Tuning a minibinder against a bacterial HD domain protein

A lysine in one of the target's loops met the starting binder backbone to backbone, beside a helical patch rich in methionine. The target was a bacterial HD domain-containing protein, possibly a single domain of it, and the binder had 91 residues. All structures and binding effects here came from computation rather than measurement.

Target: MDADFIQILNFLHKAEGLKRELRHSWLSDGRQESVAEHSWRMSLMGILLVPYIKQKINIAHLLQMIICHDLVEIEVVIQHNEADIFYMV

Starting binder: EEREATEDDYEVILAIFDFADEQDARGRGPYALLFLVPTSPLAAERGLSLAEMAREMDEEDIEEILRRYEGEGLEEAARVFRRALEAVRRR

Predicted starting complex, target first:
């Protein structure tokens, strides 16, 4: 099995935890927001608003930045025990 | 006249998305997204001013987010929120 593919599967396994990783942010009903919910909401904003932004936006790049933005929280949590991975992007 | 977005432009966009999401969760609506719309043909057609677009934003919240992005070194995003703060203070 390709080692890069296995690394992707392991990363996806860690990223599943973003459904339970809570942000310092609260939803309108008082529940604390998960990282995954935040990523979903920002992605929705990107998909709907790109046609209205004056600059020419590469939607794939925007969506990648949104996901990487929130994946830093995994790496920041790991790296509050370990190093910040955001510098890799 | 449309230009390709730079990495700084993407940074500003993400910052505005994040702020708008926080405001909406507080029941104030996602109106910070209007900072992005003024650069579109639709916003130009409607003649919206920055103050009108920021109407639903609380000055204190803009100050808080500005300090956050300044502290993170996100200078282009901070610049947008400084302009918003000035506009809100002038209304």
């Amino acid at each position: 099995m390709d080692a890069d593919f296995i690394q992707i599967l392991n990363f996806l396994h860690k990223a599943e935890g973003l459904k339970r990783e809570l942000r310092h942010s609260w939803l309108s009903d008082g529940r604390q927001e998960s990282v995954a919910e935040h990523s979903w909401r920002m992605s929705l904003m990107g998909i709907l608003l790109v046609p209205y932004i004056k600059q020419k936006i590469n939607i794939a790049h925007l969506l990648q930045m949104i996901i990487c933005h929130d994946l830093v929280e995994i790496e920041v949590v790991i790296q509050h025990n370990e190093a910040d991975i955001f510098y890799m992007v | 006249e449309e230009r390709e977005a730079t990495e700084d432009d993407y940074e500003v966009i993400l910052a505005i998305f994040d702020f708008a999401d926080e405001q909406d969760a507080r029941g104030r609506g996602p109106y910070a997204l209007l900072f992005l719309v003024p650069t579109s043909p639709l916003a130009a057609e409607r003649g919206l001013s920055l103050a009108e677009m920021a109407r639903e934003m609380d000055e204190e919240d803009i100050e808080e987010i500005l300090r956050r992005y300044e502290g993170e070194g996100l200078e282009e995003a901070a610049r947008v929120f400084r302009r918003a703060l000035e506009a809100v203070r002038r209304r």

Each design added one binder mutation to the working design, the best so far.

The first, p.Glu2Pro, changed a loop residue that rested against target Lys56. Carrying it, the binder was predicted to bind about as well as before. Proline only grazed target Lys54, Gln55 and Lys56, suggesting that the glutamate had contributed little.

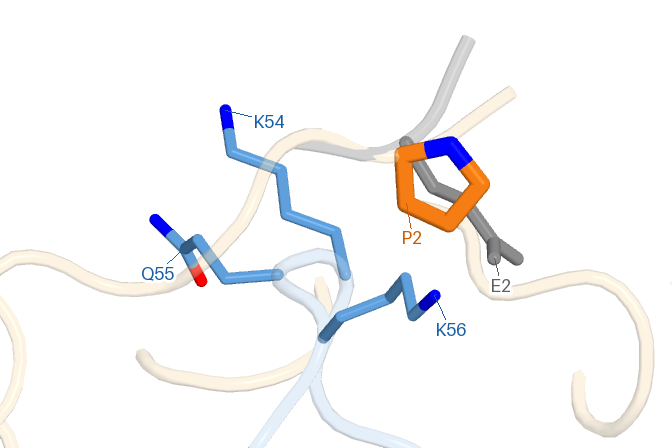
The p.Glu2Pro site with target Lys54, Gln55 and Lys56, showing the old side chain in gray, the new in orange and the target in blue. Each close-up shows one of several predicted models, with close polar atoms joined by dashes; the description keeps to bonds found in a majority of the models.

In helix 4, p.Ile62Leu replaced a residue with no stable target contact. This design roughly matched the working design in predicted binding. Leucine also stayed off the target, as might be expected of so mild a swap.

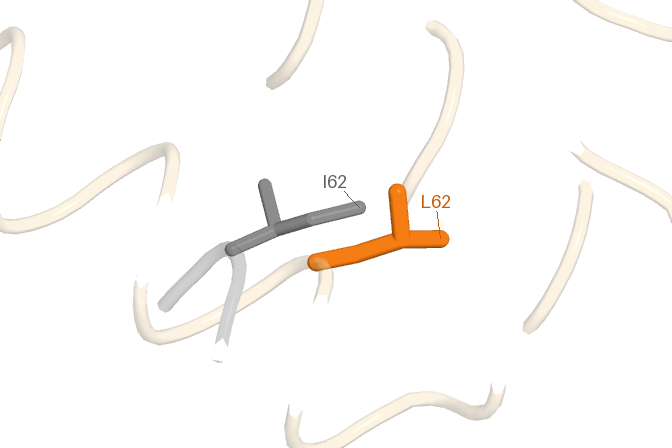
The p.Ile62Leu site, old binder overlaid on the new pose, with no target residue close enough to draw.

In helix 2, p.Leu36Lys changed a leucine lying against target Ile53. The mutation seemed to hurt modelled binding. Lysine found no lasting partner, probably because a charged side chain suits an isoleucine neighbour poorly.

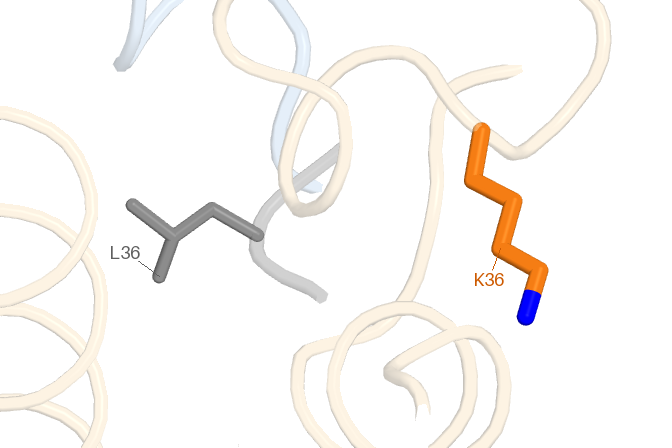
The p.Leu36Lys site, old binder overlaid on the new pose, with no target residue in range.

In helix 1, p.Phe17Leu replaced a ring nestled among target Met42, Met45, Gly46, Leu49 and Ile66. It appeared to improve predicted binding, and this became the working design. Leucine kept all those partners except Leu49. Binder Asp21 gained a hydrogen bond to target His38, and binder Ser40 and Pro41 engaged target Lys54, though some packing elsewhere was lost. The smaller side chain may have let the helix seat better.

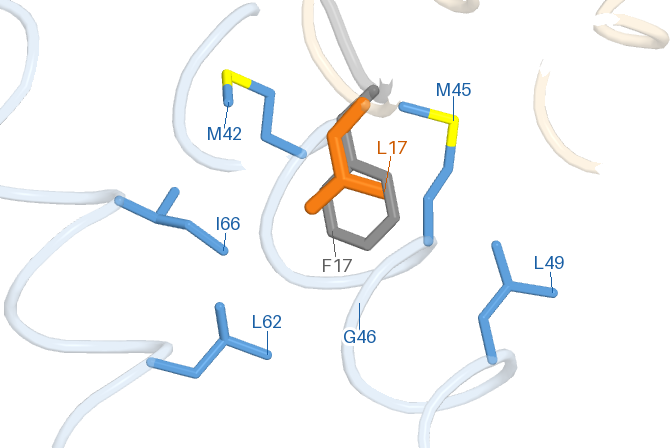
The p.Phe17Leu site with target Met42, Met45, Gly46, Leu49, Leu62 and Ile66.

With p.Arg3Ile, the change fell on a loop residue that touched target Gln55 and hydrogen-bonded to target Lys56, backbone to backbone. Against the working design, the prediction was essentially a tie. Isoleucine lost Gln55 but kept the bond, so the main chain probably mattered more here.

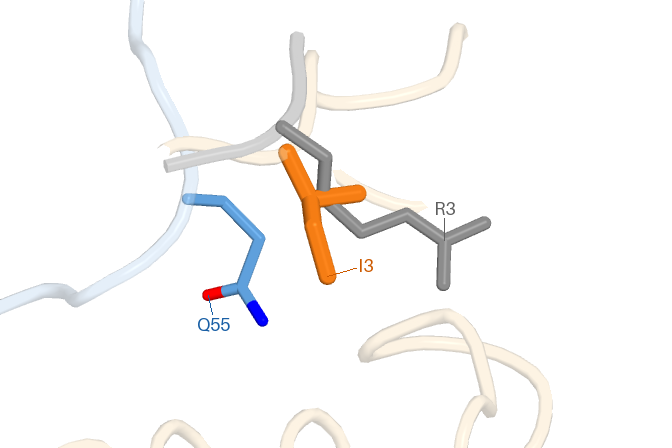
The p.Arg3Ile site with target Gln55.

Back in helix 1, p.Leu14Ile altered a leucine packed against target Met65 and Ile66. With it, the binder was greatly impaired in predicted binding. Isoleucine kept both partners and reached target His69, while binder Ser40 lost its bond to the target Lys54 backbone. The contacts hardly explain so large a drop, though branching next to the backbone may fit this helix position badly.

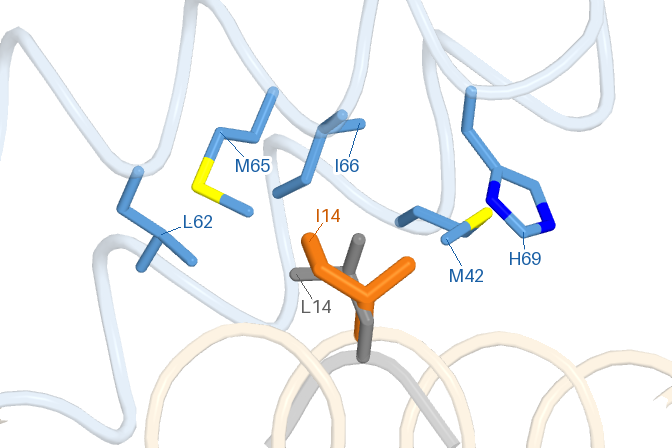
The p.Leu14Ile site with target Met42, Leu62, Met65, Ile66 and His69.

The mutation p.Leu14Lys put a charge in place of the same leucine, next to target Met65 and Ile66. It fell far short of the working design in modelled binding. Lysine touched target Met42 instead and the pose shifted, breaking hydrogen bonds from binder Ala5 to target Lys56 and binder Glu7 to target His61. The position seemed to need both leucine's greasiness and its shape.

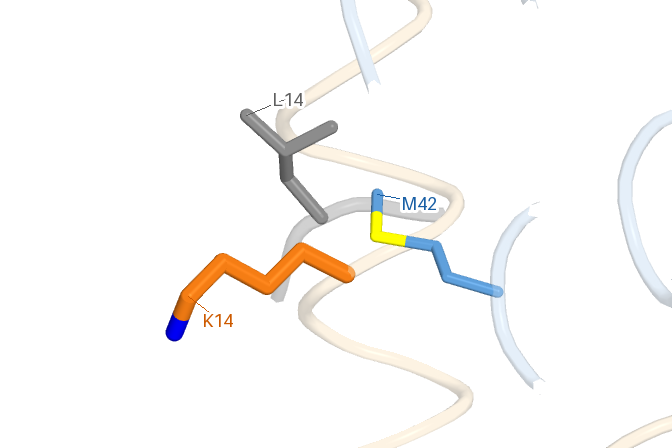
The p.Leu14Lys site with target Met42, old binder overlaid on the new pose.

Further along helix 1, p.Asp24Glu lengthened an acid that formed a salt bridge with target Arg41. This seemed to hurt predicted binding badly. The bridge survived, but binder Leu17 left target Gly46 and binder Asp21 lost its bond to target His38. Accommodating the extra carbon may have nudged the helix out of place.

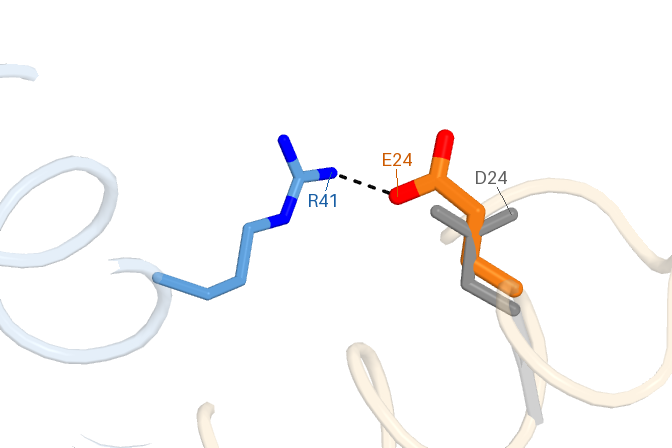
The p.Asp24Glu site with target Arg41.

In a binder loop, p.Ser49Leu replaced a serine that just brushed target Gln55. It appeared to impair computed binding severely. Leucine made no stable target contact, and binder Ser40 and Pro41 both let go of target Lys54. Perhaps the small polar serine had helped shape this stretch of the binder.

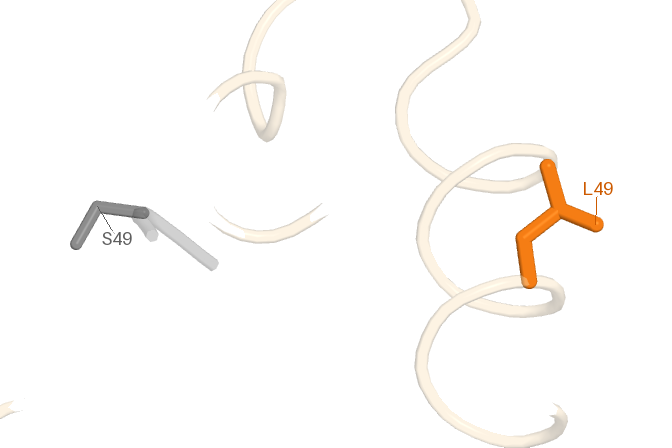
The p.Ser49Leu site, old binder overlaid on the new pose, with no target residue near enough to show.

In helix 2, p.Arg28Gln removed a charge that had no regular partner on the target. The predicted advantage went to the variant, which became the working design, now carrying Leu17 and Gln28. Glutamine stayed clear of the target too, but binder Ala20 now met target Met45, and binder Val37 met target Tyr52. The effect was presumably indirect, and the contacts do not show how it arose.

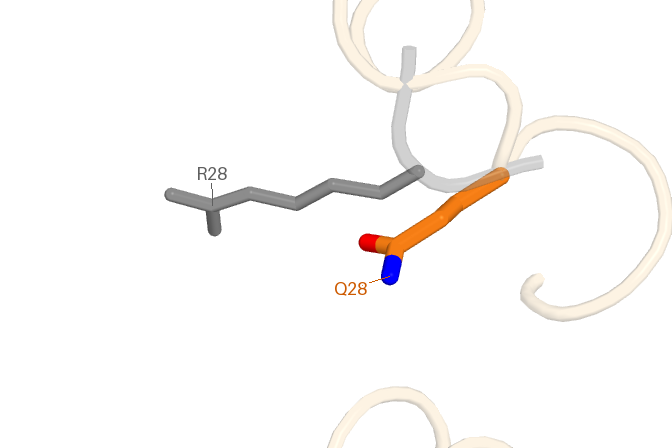
The p.Arg28Gln site, with no target residue close enough to draw.

The mutation p.Ala5Tyr enlarged a loop residue whose backbone bonded to that of target Lys56. Carrying it, the binder was expected to bind much more weakly. Tyrosine hydrogen-bonded to target Gln55 and leaned on it and on target Ile57, but both position 5 and binder Arg3 lost their backbone bonds to Lys56. The new contacts apparently could not replace that pairing.

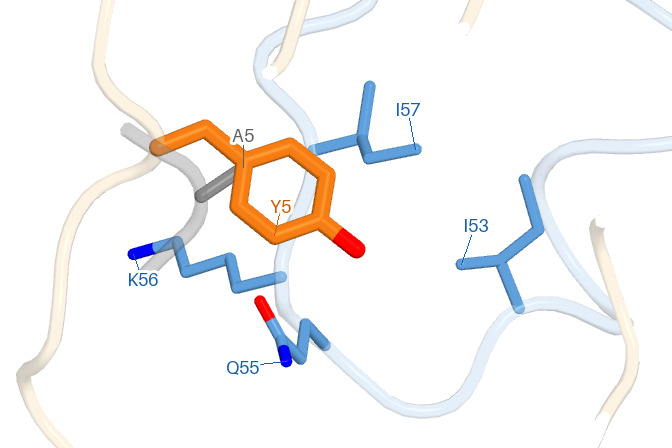
The p.Ala5Tyr site with target Ile53, Gln55, Lys56 and Ile57.

Next, p.Ala5Ser added just a hydroxyl to the same alanine, the backbone partner of target Lys56. It underperformed the working design by a wide predicted margin. Serine kept the pairing and added a hydrogen bond to the Lys56 backbone, while binder Val37 lost target Tyr52. Broken pairing therefore could not explain every loss here, and the cause remained unclear.

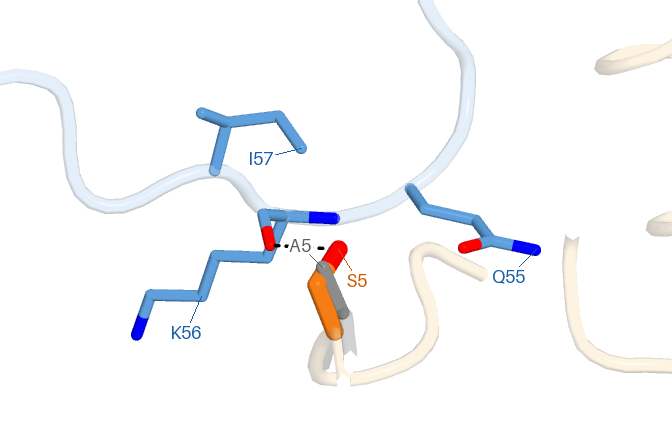
The p.Ala5Ser site with target Gln55, Lys56 and Ile57.

In helix 1, p.Asp18Ala removed an acid that formed a salt bridge with target Arg23, hydrogen-bonded to target His38, and lay against His38 and Met42. The change seemed very damaging to modelled binding. Alanine kept only Met42, and a new bridge from binder Asp21 to target Arg41 did not compensate. The carboxylate had probably anchored this polar edge of the site.

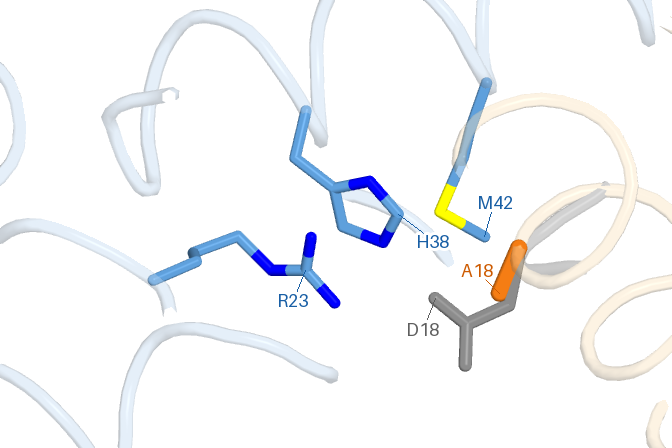
The p.Asp18Ala site with target Arg23, His38 and Met42.

Near the binder's N terminus, p.Glu2Trp replaced a glutamate that now rested on target Lys54 and Gln55. It appeared to weaken predicted binding sharply. Tryptophan touched both and target Lys56 as well, while binder Ala20 lost target Met45. Since proline had been tolerated in the starting design, bulk was a likelier problem than the missing charge.

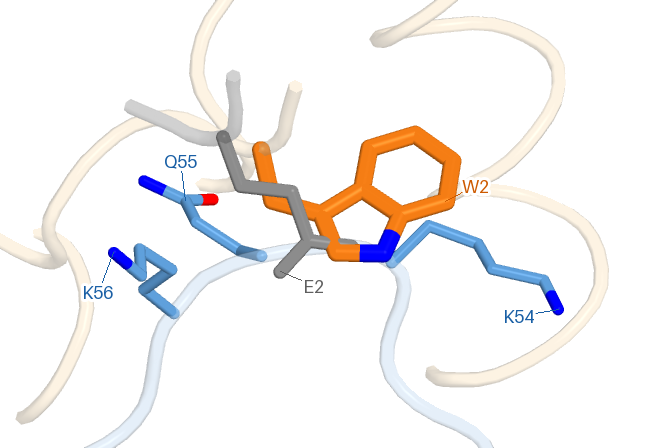
The p.Glu2Trp site with target Lys54, Gln55 and Lys56, old binder overlaid on the new pose.

The mutation p.Ala5Lys returned to the alanine paired with the target Lys56 backbone. The computed advantage lay heavily with the working design. Lysine held no stable target contact, and binder Arg3 lost its backbone bond too. With aromatic, polar and charged replacements all faring poorly, this position may tolerate little beyond a methyl group.

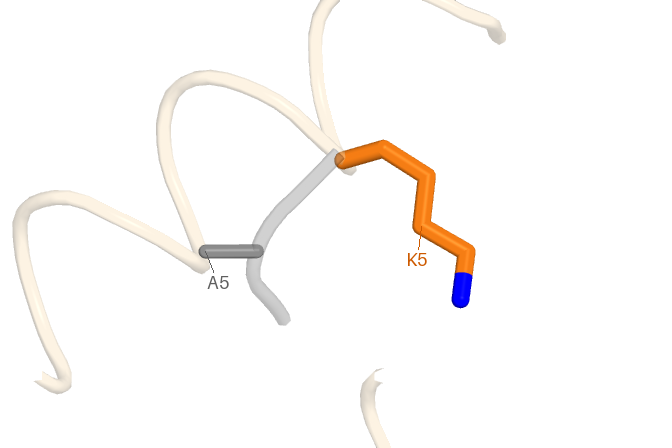
The p.Ala5Lys site, old binder overlaid on the new pose, with no target residue in range.

With p.Leu17Phe, the original ring replaced a leucine then touching target Met42, Met45 and Gly46. The binder was heavily impaired in predicted binding. Phenylalanine kept those partners and regained target Leu49, but binder Ile13 lost target Leu62, and binder Glu2 moved from target Lys54 and Gln55 to Lys56. As before, the ring seemed too large for the best fit.

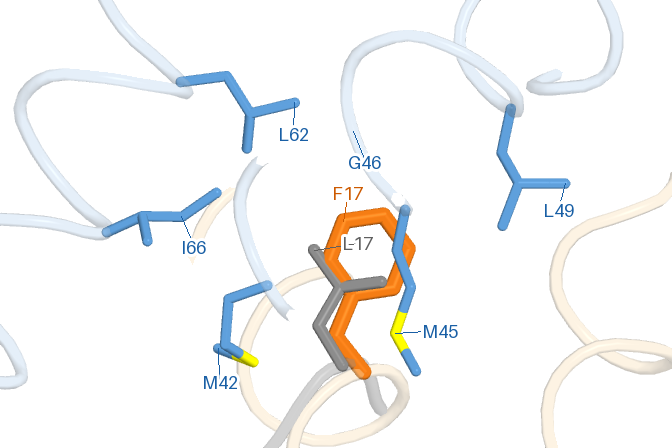
The p.Leu17Phe site with target Met42, Met45, Gly46, Leu49, Leu62 and Ile66.

In helix 1, p.Glu11Ser shortened a residue that only skimmed target Met65. This design trailed the working design in predicted binding. Serine skimmed Met65 too, but binder Glu2, Asp9 and Leu50 all lost contact with target Gln55. Serine's weaker preference for helices may have contributed.

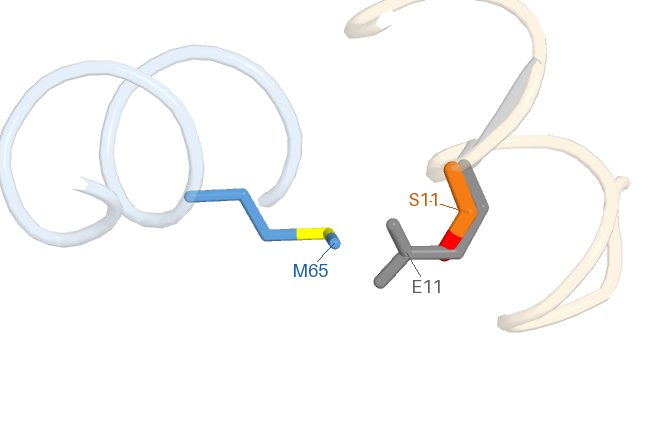
The p.Glu11Ser site with target Met65.

The best design overall carried p.Phe17Leu and p.Arg28Gln. It was predicted to bind far better than the starting binder, with a confidently modelled interface.

Final binder: EEREATEDDYEVILAILDFADEQDARGQGPYALLFLVPTSPLAAERGLSLAEMAREMDEEDIEEILRRYEGEGLEEAARVFRRALEAVRRR

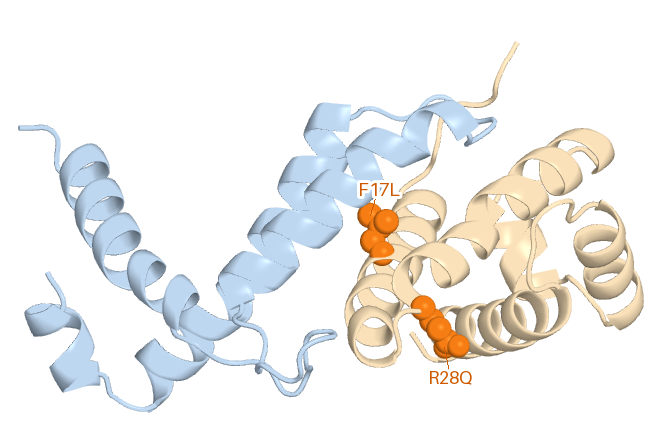
The final complex, with the target in pale blue, the binder in pale orange and the side chains that differ from the start as orange spheres.

For this target, the predictions favor a helix with closely fitted hydrophobic side chains: leucine at binder position 14 against target Met65 and Ile66, and leucine at 17 against target Met42, Met45 and Gly46. Binder Tyr10 and Ile13, never varied, extended that surface around target Leu62. At the polar edge, the models favor aspartate at binder 18 for target Arg23 and His38, and at 24 for target Arg41.

Along the target loop, they favor backbone pairing with Lys56 through binder positions 3 and 5, with alanine at 5. They also favor keeping binder Glu11, Leu36 and Ser49 and having glutamine at 28, despite little or no direct contact in the final model. The changes to avoid, by these predictions, are added bulk at 2, 5, 17 or 49, a longer acid at 24, isoleucine at 14, and lysine facing hydrophobic surface. Extra contacts alone did not signal better predicted binding.